# A nanobody against a DUF1840 protein

The target is a DUF1840 domain-containing protein from Roseateles: MLYCFKSKAAADVIMMADSAEAVLRLMGRDPSPQGILVSAELAGYIQKLEAGVADDEAQFQRAVDEAVAAGQPAPRRQGVTLRQRAWPLRDLMQRSLKEGADVVWGV

The starting nanobody, numbered sequentially along its chain: QVQLVESGGGSVQPGGSLRLSCVVSGYLSNIYFKGWFRQVPGKGLEWVSGIDALDGKPYYADSVKGRFTISQDNAKNTVYLQMNSLKPEDTAMYYCAAQGYDPLVGGYELYWGKGTQVTVSS

Folding the sequences together gives this model.
């Protein structure tokens, strides 16, 4: 399943369902095949998305610190990070906020 | 500037196979999506298949699952669509799309090819 996030402010952001649903949950939304992020609420959604990414990165850093303290090899990030998955939609939302535009999908 | 060029379209009988290619050129970094869409005249654009280009995982529309295989060769900046067991309803103009960061624009952009025709008829 594919999500296509659209805004008058920028190019569409196309995401595979797994990535799109993970990012929607970060911003406090239940995944849905249709939706809207109203321009007046975008600042709040961006803040939640950024906080979730920061928390993920902090959790990883704590895992590194714990391994080092235990005399173990530091873990490495495996695969695609949450930041890499979230940032295209975050960029669309930032541009939309600046222009007072909504972000829609499934319509 | 970024360009996408499709090739490999053509005419084939039902049950036949075709392999589409799409070469991405120009400066597009951190590509996170590459995929294929198709359009039948008088109908809207339909997603066919995509790769999450960050992790390489392929995805398929239900109508093509099991018959089509998407793959990529990042050394050649190319994405492929192997189409097997073709049906008349697969007849369409097939478009390649790619998304990534364009440093000349300073943001994420979506680019499309001009399309390649696939015709399946007896």
């Amino acid at each position: 399943m594919l999500y296509c996030f659209k805004s008058k402010a920028a190019a569409d952001v196309i995401m595979m369902a797994d990535s799109a649903e993970a990012v929607l949950r970060l911003m406090g939304r239940d995944p849905s095949p249709q939706g809207i992020l109203v321009s007046a609420e975008l600042a709040g959604y961006i803040q939640k998305l950024e906080a979730g990414v920061a928390d993920d990165e902090a959790q990883f850093q704590r895992a590194v610190d714990e391994a080092v303290a235990a005399g173990q090899p530091a873990p490495r990030r495996q695969g695609v990070t949450l930041r890499q998955r979230a940032w295209p939609l975050r960029d669309l939302m930032q541009r939309s906020l600046k222009e007072g535009a909504d972000v829609v999908w499934g319509v | 500037q970024v360009q996408l060029v499709e090739s490999g379209g053509g005419s084939v009988q039902p049950g036949g196979s075709l392999r589409l290619s799409c070469v991405v050129s120009g400066y597009l970094s951190n590509i996170y999506f590459k995929g294929w869409f198709r359009q039948v005249p008088g109908k809207g654009l339909e997603w066919v298949s995509g790769i999450d280009a960050l992790d390489g995982k392929p995805y398929y529309a239900d109508s093509v699952k099991g018959r089509f295989t998407i793959s990529q060769d990042n050394a050649k900046n190319t994405v492929y669509l192997q189409m097997n067991s073709l049906k008349p309803e697969d007849t369409a103009m097939y478009y390649c799309a790619a998304q990534g960061y364009d440093p000349l624009v300073g943001g994420y952009e979506l680019y499309w090819g001009k399309g390649t025709q696939v015709t399946v008829s007896s």

All structures and binding effects here are computed predictions, not measurements.

## The CDR2 and CDR3 contacts

Step 1 is L54V/L110R. In CDR2, L54 rests against target V80 and Q84, while L110 in CDR3 covers target I14. Predicted affinity falls sharply, and the starting design remains the running best. The variant has no reliable pose, but shortening one leucine and charging the other could each spoil a nonpolar contact.

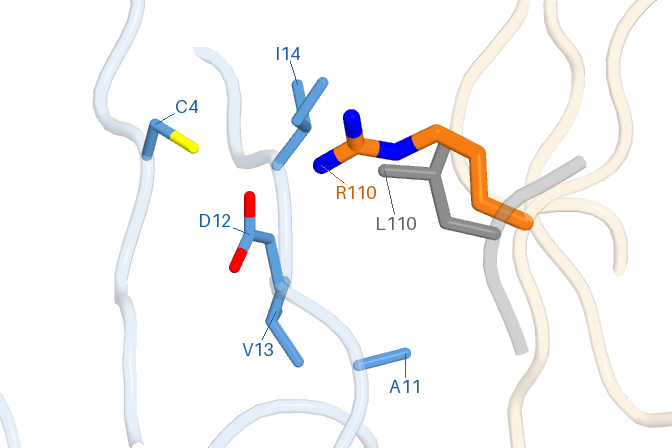
L110R near target D12, V13 and I14, with the old side chain gray, the new one orange and target residues blue. The close-ups each come from a single predicted structure, whose polar contacts are dashed; the text counts only contacts that most of the models share.

Step 2, G107Q, gives a side chain to a CDR3 glycine that only grazes target D91 and R95. The model suggests essentially unchanged binding, so the mutation is not kept. Q107 lies against R95 and hydrogen-bonds to it, but binder E109 loses its salt bridge to that arginine, perhaps an even trade.

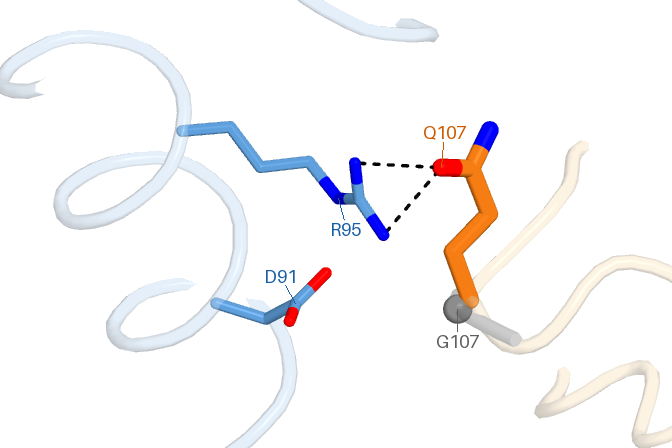
G107Q beside target D91 and R95.

Step 3 is Y32F/G107Q/Y108F. Y32 in CDR1 sits on target V13 and P88, Y108 in CDR3 on target P88 and D91, and G107 is hardly engaged. In predicted affinity the variant comes out ahead and becomes the running best.

F32 keeps its partners, F108 adds target W87, and Q107 again displaces E109 as the partner of target R95. Binder N30 also reaches W87, and the G106 backbone bonds to R95. Since G107Q alone is neutral, I suspect that rings without hydroxyls suit this nonpolar patch, though neither swap is isolated.

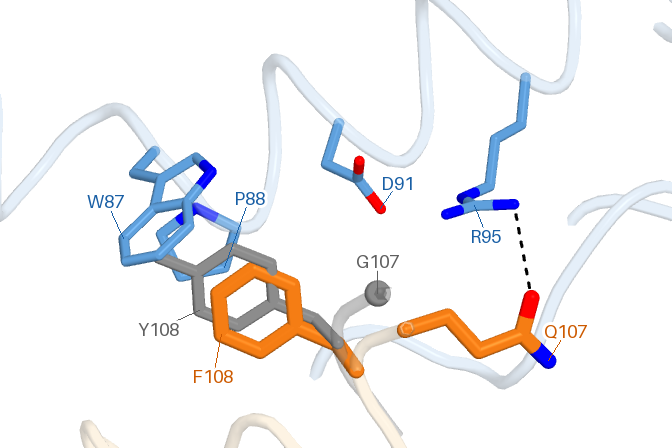
Y108F and G107Q with target W87, P88, D91 and R95.

## The strand face and its edges

Step 4 is F33K/L54F/L110Y. F33 in CDR1 covers target L2, I14 and M16, L54 now meets target V80 and R85, and L110 lies on target I14. The prediction is much weaker binding, and the variant is dropped. No dependable pose emerges; burying a lysine could be costly, as could fitting rings into leucine sites.

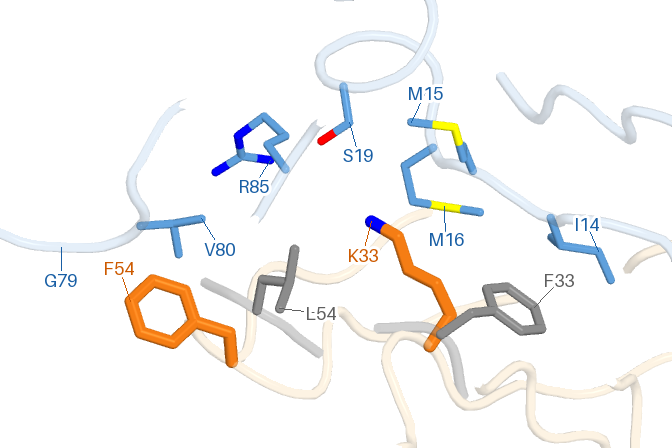
F33K and L54F laid onto the earlier pose, near target I14, M16, V80 and R85.

Step 5, D52S/L110F, changes the leucine over target I14 and a CDR2 aspartate that touches target M16, hydrogen-bonds to S19 and pairs with R85. The computed result is a large loss of affinity, with no trustworthy pose. Serine cannot form the salt bridge, and phenylalanine may crowd I14.

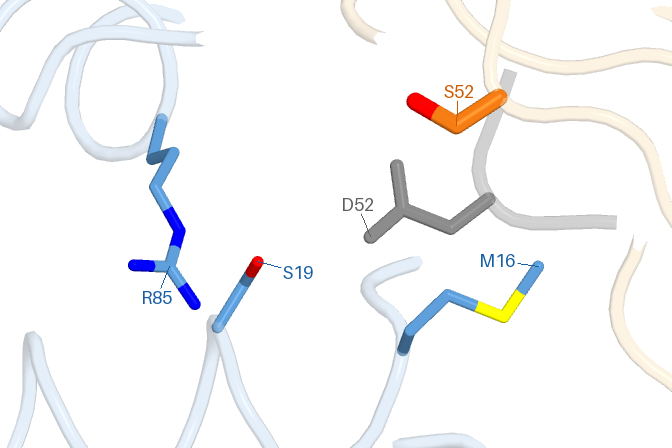
D52S with target M16, S19 and R85.

## Around target W87 and P88

Step 6 is N30S/F32Y, both in CDR1, where N30 leans on target W87 and F32 on target V13 and P88. Predicted affinity goes down. S30 scarcely reaches W87, while Y32 keeps both contacts. Either the shorter side chain or a hydroxyl in nonpolar surroundings could be responsible.

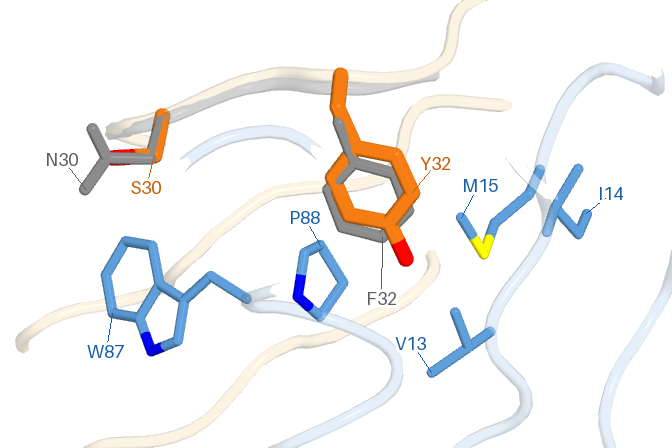
N30S and F32Y with target V13, W87 and P88.

Step 7, Y101M, replaces a CDR3 ring lying against target W87. Modeled binding is about the same, and the step 3 design stands. Methionine keeps the contact, suggesting that it does not require an aromatic ring.

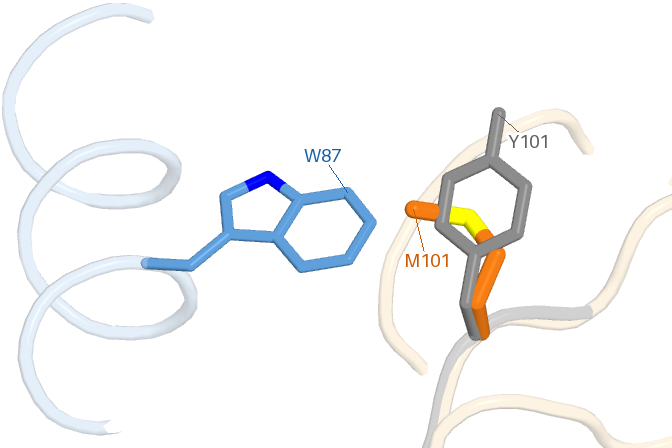
Y101M against target W87.

Step 8 is F32Y/E109Q. F32 sits on target V13 and P88, and E109 in CDR3 now just brushes target A11. In predicted affinity this variant falls behind the running best. Both positions keep their contacts, but binder D52 leaves target M16 and binder Q107 loses its hydrogen bond to target R95. The hydroxyl is again a suspect, though the local contacts offer no explanation.

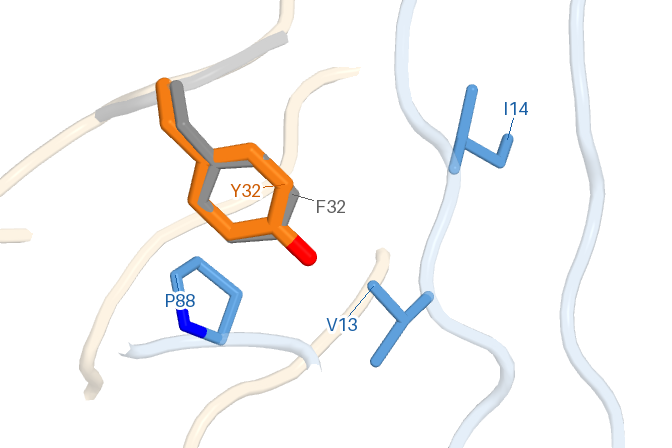
F32Y with target V13, I14 and P88.

## The strands and neighboring polar residues

Step 9 is F33M/G106Y/Q107D. F33 spans target L2, I14 and M16, while the G106 backbone and Q107 both hydrogen-bond to target R95. Binding is predicted to be far weaker. Y106 keeps the backbone bond and D107 forms a salt bridge with R95, but M33 misses L2. Poorer coverage of the strands, or lost glycine flexibility, may outweigh the new charge pair.

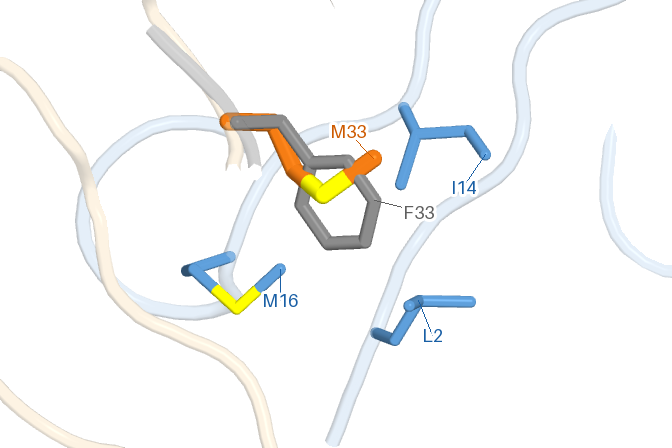
F33M over target L2, I14 and M16.

Step 10 is F32A/D55S/Q99E. F32 covers target V13 and P88, and D55 in CDR2 pairs with target R85. Q99 in CDR3 touches target V13 and hydrogen-bonds to the backbone of D12 and I14. The model gives a large loss of affinity and no reliable pose. Alanine probably leaves a cavity, and glutamate cannot donate hydrogen bonds as the amide can, but the three effects are inseparable.

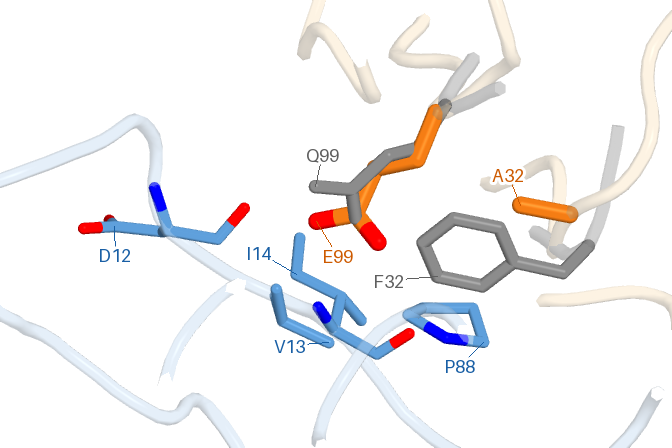
F32A and Q99E laid onto the earlier pose, with target D12, V13, I14 and P88.

Step 11 is F32Y/D52E, altering the ring on target V13 and P88 and the aspartate that engages target M16, S19 and R85. Predicted affinity drops. Y32 shifts from V13 toward target Q84 and W87, and E52 keeps M16 and S19 but loses the salt bridge. The longer acid may fit poorly, although F32Y could account for the loss itself.

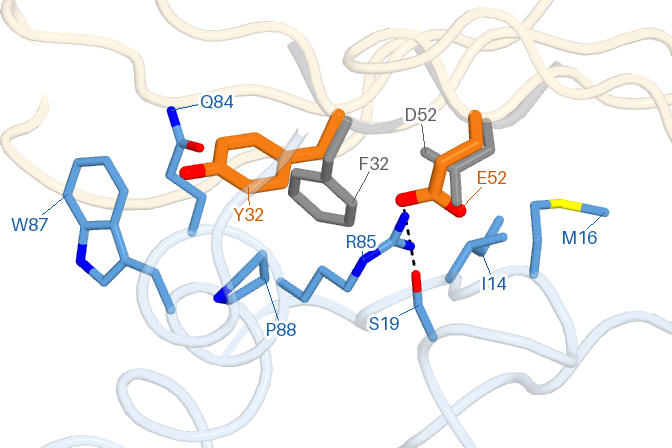
F32Y and D52E with target M16, S19, R85, W87 and P88.

Step 12, Y59V, replaces a CDR2 tyrosine that rests on target M16 and hydrogen-bonds to D18. The modeled complex binds less tightly. Valine still touches M16 but cannot bond to D18. Binder W47 and D52 also lose M16, and D52 loses target S19, so the tyrosine probably supports its neighbors too.

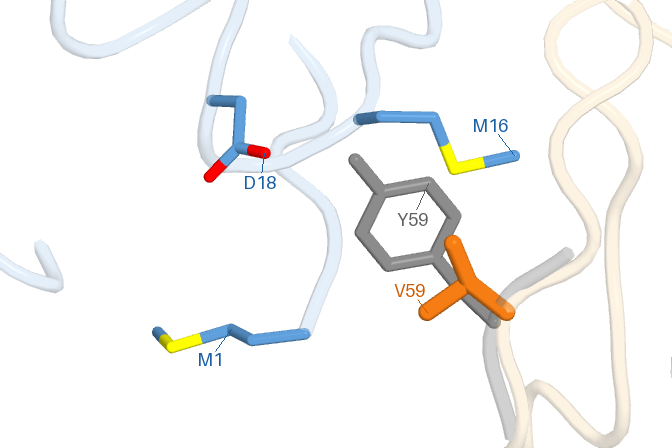
Y59V with target M1, M16 and D18.

Step 13 is F33L/L54I/L110I. F33 covers target L2, I14 and M16, L54 meets target V80 and R85, and L110 meets target I14. In predicted affinity the variant comes out far behind. I110 adds target D12, but L33 loses L2, I54 loses R85, and binder D52 lets go of target M16 and S19. All three remain hydrophobic, so shape seems to matter here.

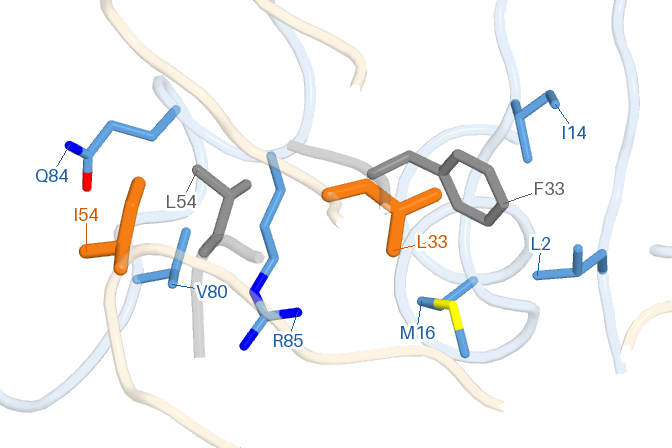
F33L and L54I with target L2, I14, M16, V80 and R85.

## Target R85 and the strand backbone

Step 14, D55L/E109Q, removes two acids: D55 pairs with target R85, and E109 only skims target A11. Predicted binding improves, making this the running best. L55 lies against R85, while Q109 has no persistent contact. The gain comes even though binder D52 also loses its R85 salt bridge and Q107 its hydrogen bond to target R95. Leucine on the arginine's aliphatic stem may serve better than an exposed charge pair, but E109Q could contribute.

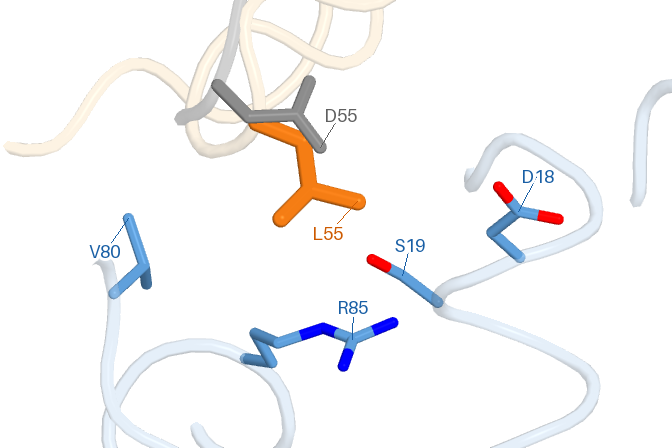
D55L with target S19, V80 and R85.

Step 15, Q99N, shortens the amide that hydrogen-bonds to the backbone of target D12 and I14. The model shows a gain in affinity, and the mutation is carried forward. N99 bonds to the same partners, so the contacts do not explain it; a shorter side chain may simply be easier to hold in place.

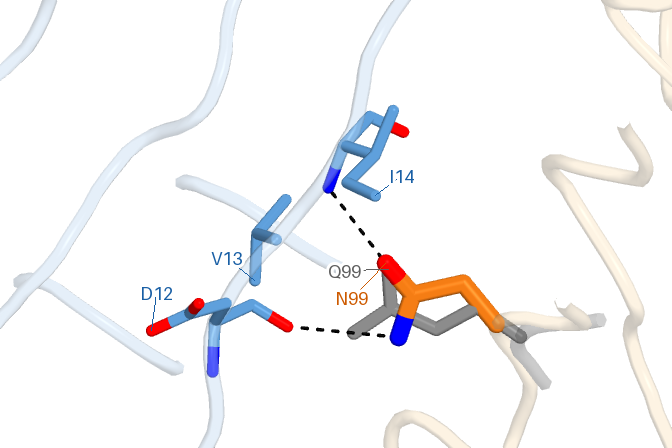
Q99N beside target D12, V13 and I14.

Step 16 is N30S/F32Y/Q107G. N30 touches target W87, F32 target V13 and P88, and Q107 target R95. Predicted affinity goes down, and the variant is set aside. S30 and G107 hardly reach their partners, Y32 loses V13, and binder L55 comes off target R85. Thinner packing at several sites is the likely cause.

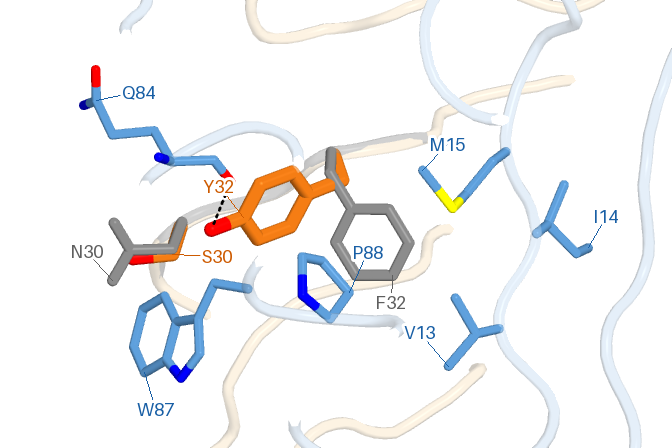
N30S and F32Y with target V13, W87 and P88.

## What the target wants

The overall best is the step 15 design, Y32F/D55L/Q99N/G107Q/Y108F/E109Q, predicted to bind far better than the start: QVQLVESGGGSVQPGGSLRLSCVVSGYLSNIFFKGWFRQVPGKGLEWVSGIDALLGKPYYADSVKGRFTISQDNAKNTVYLQMNSLKPEDTAMYYCAANGYDPLVGQFQLYWGKGTQVTVSS

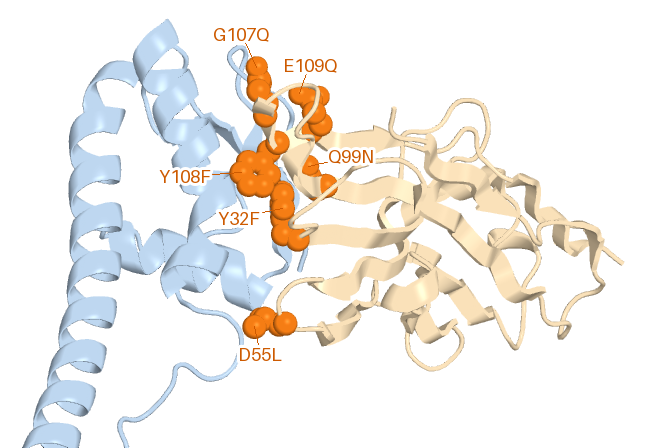
The final complex, target pale blue and binder pale orange, with side chains that differ from the start as orange spheres.

The predictions favor well-fitted hydrophobic cover over target L2, I14 and M16, supplied by binder F33, L110 and framework residues F37 and W47. Around target V13, W87 and P88 they favor phenylalanines at binder positions 32 and 108, with N30 alongside. Against target V80 and R85 they favor leucines at 54 and 55.

The preferred polar contacts are binder N99 to the target D12 and I14 backbone, D52 to target S19, and Y59 to target D18, which also pairs with binder K57. Binder G106 and Q107 sit against target R95. Salt bridges to the two arginines appear dispensable.

The predictions argue against shrinking Y59, restoring tyrosine at 32, or replacing F33, D52, L54 or L110, even conservatively. Of these warnings, only the one for Y59 rests on a single mutation; the others come from combinations and are less certain.